Ranking antibody variants against the RelE toxin

The target is RelE, the toxin of the RelE/RelB toxin-antitoxin system of Pseudomonadota: MLTTITELPEYIKRADSLLTDFERRAVIDYLAEHPLAGDVMEGTGGIRKLRWGRGSKGKSGGVRVIYYYHDQRIPLYLLTMFGKGERANLSKADRNALSRLVSILVRTALEVNHG

The starting binder is an antibody Fv: VH: QVQLVQSGAEVKKPGASVKVSCKGSGYKIRYYAIHWVRQAPGQRLEWIGEIFAVYGSIKYNQKFKGRVTLTVDISASTAYMELSSLRSEDTAVYYCARESDYASDRYDLEIWGQGTLVTVSS VL: DVVMTQSPLSLPVTPGEPASISCRSSQSLEDSDGNSLLNWYLQKPGQSPQLLIYGASNRESGVPDRFSGSGSGTDFTLKISRVEAEDVGVYYCMQDGEDSATFGQGTKVEIK

The predicted pose of the binder on its target:
């Protein structure tokens, strides 16, 4: 069973800046098949960071993909991304904002099933 | 279990070509770089090149550029290395090796094939 | 081109004693994240190489903890705290850079 994937606006903006269309598809295909591959980021309530170590420019073209996966009942949400070497992790403020967004998305998605 | 199984030993004459296969099992070859490395008798390991099927990326050691061709058949989960214009100094054991998952911070050669002896003699 | 230099090239050891192998590169092996692109492999007699250490200091799964790696930049060390008979073979350091990869000359470890 492949996971449904939804790109959020900030992710789209970053992906347009950091990846080619081919690379964007490769990330999506990988996560649809391996939704648990990223490491859970401490203090975020389950937001994951996938270390994507290569791009079309080799090892220097890699990115860090920030996403949330709950389970098969709702989409995997692609939240944001940053370039390899840009930063080690998200700021605490960014992590808190993303946690709040994820809470809303999950609640909304699960409530729609009872509709 | 992830495995790389290479084709059998070959004996070739100078000027011929050889194509060594490297069949993977237990993983999707599309998502990994495959490296080729050789070792002449009594010599160090020597990197030949790498192929990364997801990006169509191929890199060659300049020593072999023009004589080596790397390819991947994704549907057969098999990587190939072809070396042309063989000379006696090409006599070596040829290894394929799979790099760690590209969705990681690792770039090491985690899984190695058993090696293929290519002997070039008149 | 990155040149990798190992020392010593031959290392006879008594079982139970420590061993230390040096690897030096002609240029820094740090990537933009601060990772060292330096790996250590062991080739036991008659076998394919096997990964021991990745990223200069991380032991591969199943590698005994008597093996340790250290170093950064251009200078790296592999240590075996207590050599065992099964540790004989040729040890290689390897850089895996953007455009190419290079092995050191190898260090042959043998029981004396």

Binder residues are marked HC (heavy chain) or LC (light chain), and unmarked residues are RelE's. Numbering is sequential along each chain.

The site spans a helical face bearing Phe22, Glu23, Ala26, Asp29, Tyr30 and Glu33, a strand carrying Arg51 and Trp52, and a glycine-rich loop containing Arg54 and Lys59. Arg64 and Lys84 add further positive charge. All structures and outcomes here are computed predictions, and real binding may differ. Each step is compared with the baseline, the best design so far.

1. Q: If the variant with HC Y31W and LC D96Y were built, would it bind better than the starting design? A: Most likely, yes, according to the prediction. HC Tyr31 rests against Tyr30 and hydrogen-bonds to Glu33. Tryptophan keeps both contacts and spreads its larger ring onto Ala26, Asp29 and Trp52. LC Tyr96 trades a salt bridge with Lys59 for packing against it and a hydrogen bond to Arg54. Broader coverage of the helix plausibly helps, though the two effects cannot be separated. Both mutations enter the baseline.

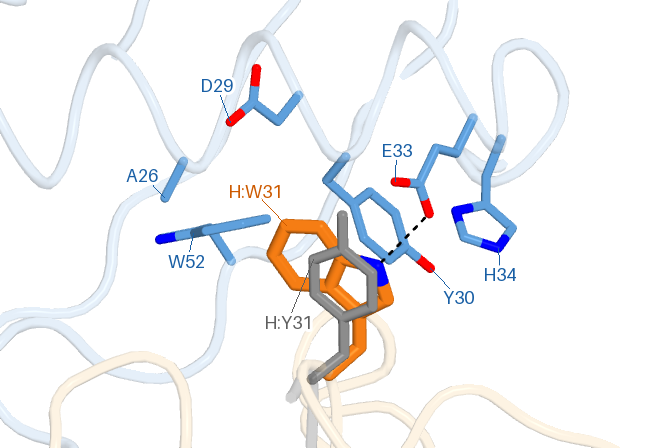
HC Y31W, with the old side chain gray, the new one orange and target residues including Tyr30, Glu33 and Trp52 blue. In every panel, a dashed line is a polar contact in that particular model; some don't hold up in repeat predictions, and the text doesn't count them.

2. Q: If only variants that improve binding are worth making, does HC S104R with LC E98R qualify? A: It doesn't; predicted binding goes down. HC Arg104 only grazes Arg51, as the serine does. LC Glu98 hydrogen-bonds to the backbone of Lys59 and Ser60, whereas arginine merely brushes the loop. The lost bonds and the added positive charge near a basic surface are both likely costs. The baseline stands.

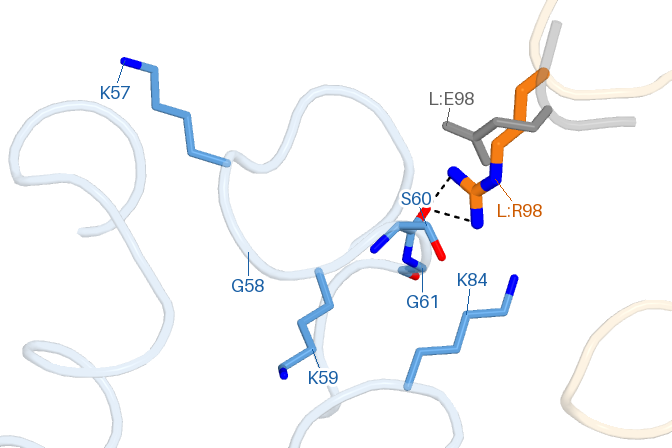
LC E98R beside the target loop from Lys57 to Gly61.

3. Q: Would HC Y55R with HC S104W make the binder better? A: Probably not; it looks far worse in the model. HC Tyr55 lies against Phe22, Glu23, Gly55 and Ser56 and hydrogen-bonds to Trp52 and the Arg54 backbone, while HC Ser104 makes little contact. The variant cannot be placed reliably, so its contacts are unknown. Losing the tyrosine is a reasonable suspect, but the bulky tryptophan may also hurt. Neither mutation is kept.

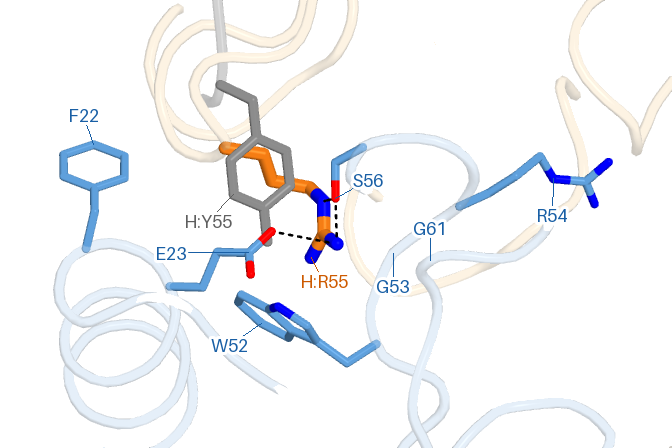
HC Y55R near target Phe22, Glu23, Trp52 and Arg54.

4. Q: Does HC Y55I with LC Y96N favour binding or disfavour it? A: Neither, the prediction suggests. HC Ile55 sits against Glu23 and Arg54, without the tyrosine's hydrogen bonds. LC Asn96 hydrogen-bonds to Lys59 but gives up Arg54. A new salt bridge from HC Glu50 to Lys59 may offset some of these losses. The baseline is unchanged.

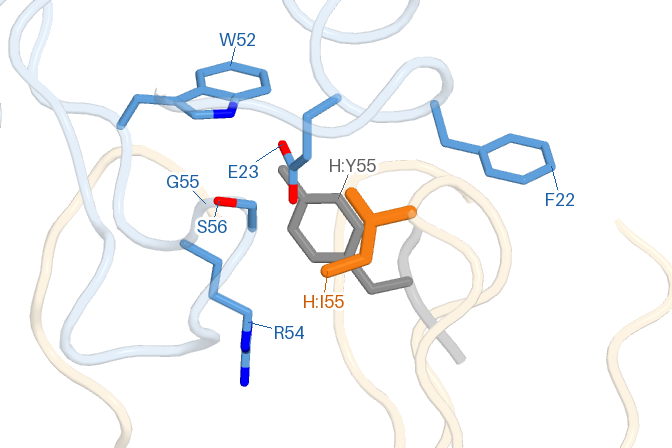
HC Y55I with target Phe22, Glu23 and Arg54.

5. Q: Is HC A103L with LC S32E an upgrade over the baseline? A: No, it's a large predicted downgrade, with no dependable bound arrangement. HC Ala103 tucks its methyl group among Tyr30, Leu50 and Trp52, while LC Ser32 only skims Lys84 and Gly85. Leucine may be too large for that hydrophobic niche, although the glutamate could share the blame. Both are dropped.

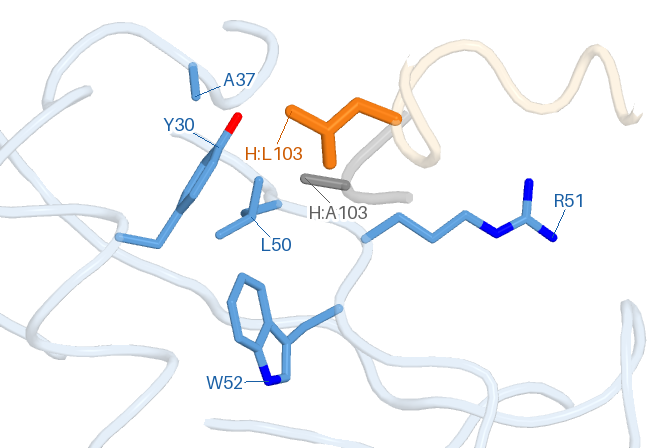
HC A103L among target Tyr30, Leu50 and Trp52.

6. Q: If HC R30K were built, would it beat the baseline? A: Probably not; they are predicted to be even. HC Arg30 forms a salt bridge with Asp29, and lysine forms one with Glu33, a helical turn away. This acidic patch seems to accept either positive side chain. The arginine stays.

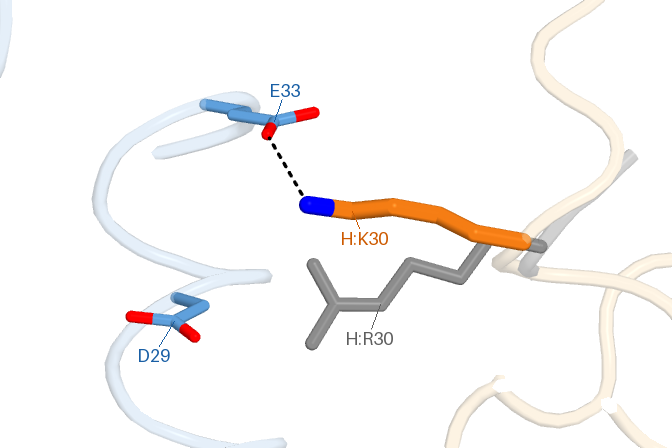
HC R30K beside target Asp29 and Glu33.

7. Q: Does HC I58R with LC Y96E qualify as an improvement? A: It qualifies; predicted binding goes up. LC Glu96 still lies against Lys59 and replaces the tyrosine's hydrogen bonds with salt bridges to Arg54 and Lys59, although LC Asp31 loses its bridge to Lys84. Neither residue at HC position 58 makes a lasting target contact. Charge pairing with the basic loop is the visible explanation, but an indirect effect of HC Arg58 remains possible. Both join the baseline.

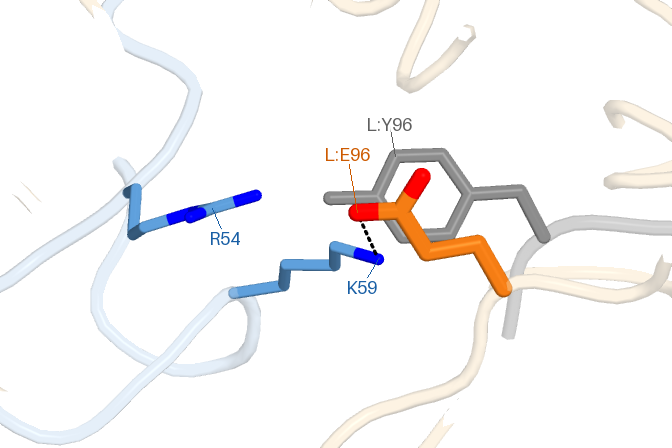
LC Y96E with target Arg54 and Lys59.

8. Q: Would HC W31M with LC D33W make the binder better? A: Probably not; modelled binding looks worse. HC Met31 touches Phe22 in place of the tryptophan's broad patch, and the salt bridges from HC Lys28 and HC Arg30 to the helix disappear. LC Trp33 settles against Gly62 to Arg64, Gly83 and Lys84, but lacks the aspartate's salt bridge to Arg64. The new packing apparently does not repay these losses, and the baseline holds.

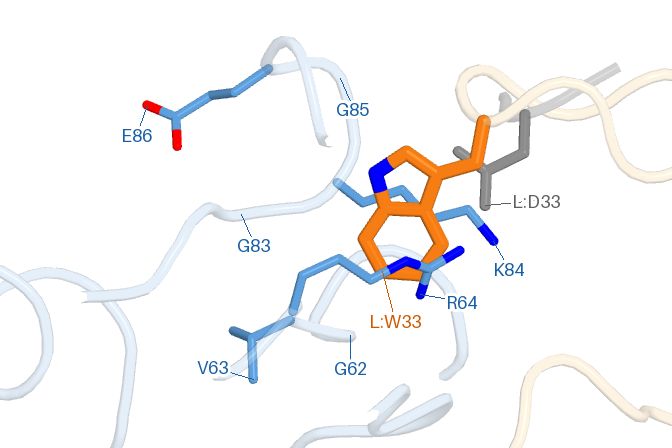
LC D33W near target Gly62, Val63, Arg64 and Lys84.

9. Q: Does HC W31E with HC E50D favour binding or disfavour it? A: It is predicted to disfavour it strongly. HC Glu31 holds none of the tryptophan's contacts, perhaps because Asp29 and Glu33 repel it, and HC Arg30 loses its bridge to Asp29. HC Asp50, one carbon shorter than glutamate, scarcely reaches Arg54 and no longer forms a salt bridge. Either change could matter, and neither is kept.

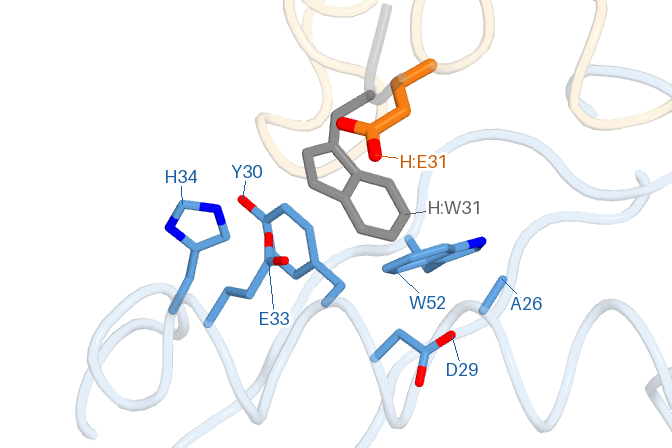
HC W31E with target Asp29, Tyr30, Glu33 and Trp52.

10. Q: Is HC Y55V with LC E96N an upgrade? A: No, it's a computed downgrade. HC Val55 retains only Gly55 among the tyrosine's partners, and LC Asn96 offers hydrogen bonds to Lys59 in place of salt bridges to Arg54 and Lys59. The similar pair in step 4 comes out even, but here the asparagine displaces a charge and valine is smaller than isoleucine. Either difference might explain the drop. The baseline remains.

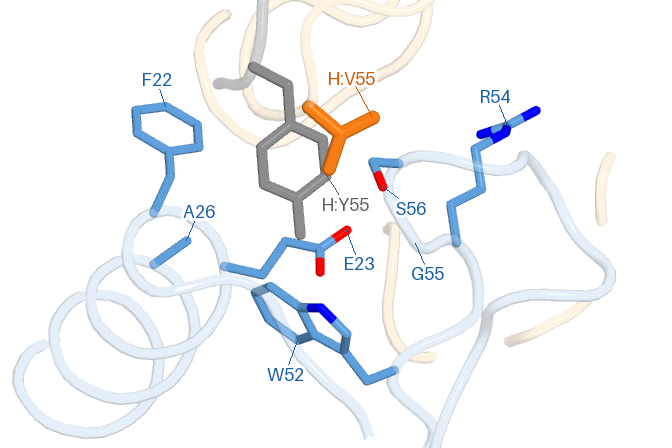
HC Y55V near target Phe22, Trp52 and Gly55.

11. Q: If HC E99W with HC D101V were built, would it beat the baseline? A: Probably not; it is expected to fall far short. HC Glu99 forms a salt bridge with Arg54, and HC Asp101 hydrogen-bonds to Tyr30. With both acids replaced, the model finds no trustworthy complex. Lost polar pairing and crowding by tryptophan are possible causes. Both mutations are discarded.

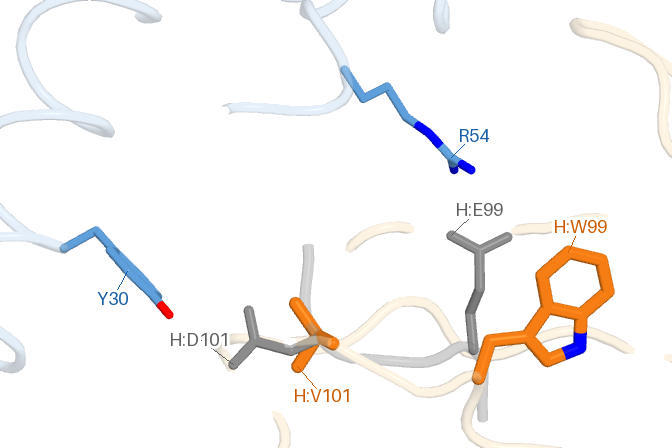
HC E99W and HC D101V laid onto the earlier design's pose, with target Tyr30 and Arg54.

12. Q: Does HC Y55R alone qualify as an improvement? A: It doesn't; predicted binding falls sharply, and the binder's placement is uncertain. This mutation is therefore damaging even without its partner from step 3. Arginine presumably cannot reproduce the ring's fit against Phe22 and the loop, and it brings positive charge close to Arg54. The milder results with uncharged isoleucine and valine agree with that reading. The tyrosine stays.

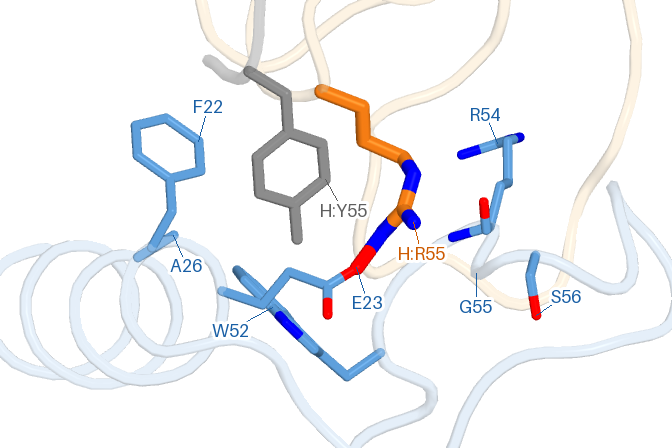
HC Y55R with target Phe22, Ala26, Trp52 and Arg54.

13. Q: Would HC F52Y make the binder better? A: Probably, yes; modelled binding improves. HC Phe52 leans on Arg54, whereas tyrosine, with its added hydroxyl, meets Gly58. Arg54 loses its salt bridges to HC Glu50 and LC Glu96 and gains hydrogen bonds with HC Ser100, while HC Lys28 gains packing against Glu33. The benefit may come from reseating Arg54, though such a mixed exchange does not clearly explain it. The mutation enters the baseline.

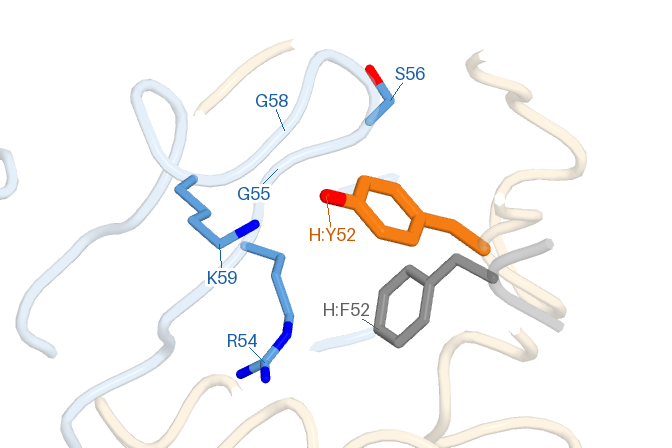
HC F52Y beside target Arg54, Gly58 and Lys59.

14. Q: Does HC S100D with HC Y107D favour binding or disfavour it? A: It disfavours it heavily in the prediction. HC Asp100 loses the serine's hydrogen bonds to Arg54 and finds no stable partner. HC Asp107 gains a salt bridge to Arg54 and still touches Lys59, but gives up the tyrosine's packing on Gly53 and Arg54 and its hydrogen bonds to Lys84 and the Gly53 backbone. Even beside a basic loop, negative charge seems a poor substitute for fit. Neither mutation is kept.

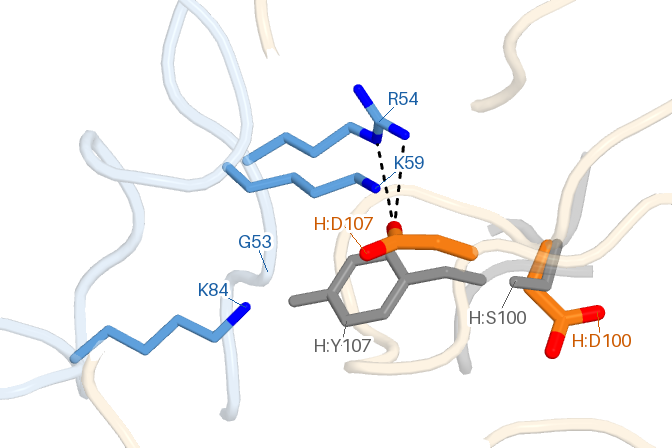
HC S100D and HC Y107D with target Gly53, Arg54, Lys59 and Lys84.

The best design overall is the baseline from step 13, which differs from the start by HC Y31W, HC F52Y, HC I58R and LC D96E. It ranks far above the start in predicted binding, and its interface is modelled with confidence.

Its sequence is: VH: QVQLVQSGAEVKKPGASVKVSCKGSGYKIRWYAIHWVRQAPGQRLEWIGEIYAVYGSRKYNQKFKGRVTLTVDISASTAYMELSSLRSEDTAVYYCARESDYASDRYDLEIWGQGTLVTVSS VL: DVVMTQSPLSLPVTPGEPASISCRSSQSLEDSDGNSLLNWYLQKPGQSPQLLIYGASNRESGVPDRFSGSGSGTDFTLKISRVEAEDVGVYYCMQEGEDSATFGQGTKVEIK

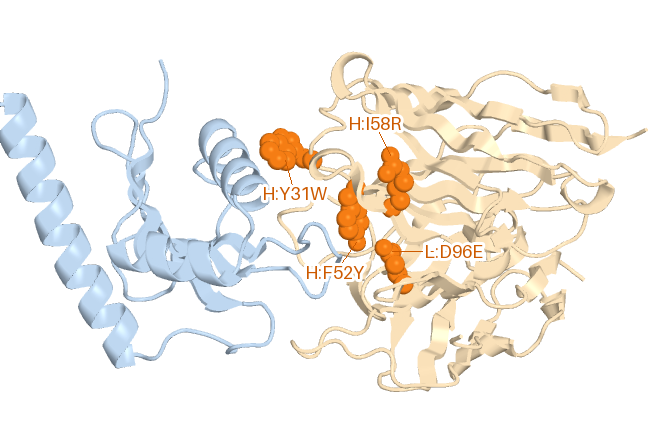
The final complex, with RelE pale blue, the binder pale orange and side chains that differ from the start as orange spheres.

On RelE's helix and around Trp52, the predictions favour large aromatic side chains at HC Trp31 and HC Tyr55, with a small one at HC Ala103. Positive residues suit the acidic edge, where HC Lys28 and HC Arg30 meet Glu33 and Asp29, and lysine serves about as well at HC position 30.

On the basic side, they favour acids that reach a definite partner: HC Glu99 for Arg54, HC Asp105 for Arg51 and Arg64, LC Asp33 for Arg64, LC Asp31 for Lys84 and LC Glu96 for Lys59. The glycine-rich loop is also held by the rings of HC Tyr52, HC Tyr102 and HC Tyr107 and by hydrogen bonds from HC Ser100 and LC Glu98.

The clearest preferences, each isolated by a single mutation, are for tyrosine over phenylalanine at HC position 52 and against arginine at HC position 55. Paired mutations suggest also avoiding extra bulk at HC position 103, positive charge facing the basic loop, removal of acids that already have partners, and acids in place of well-seated aromatic rings.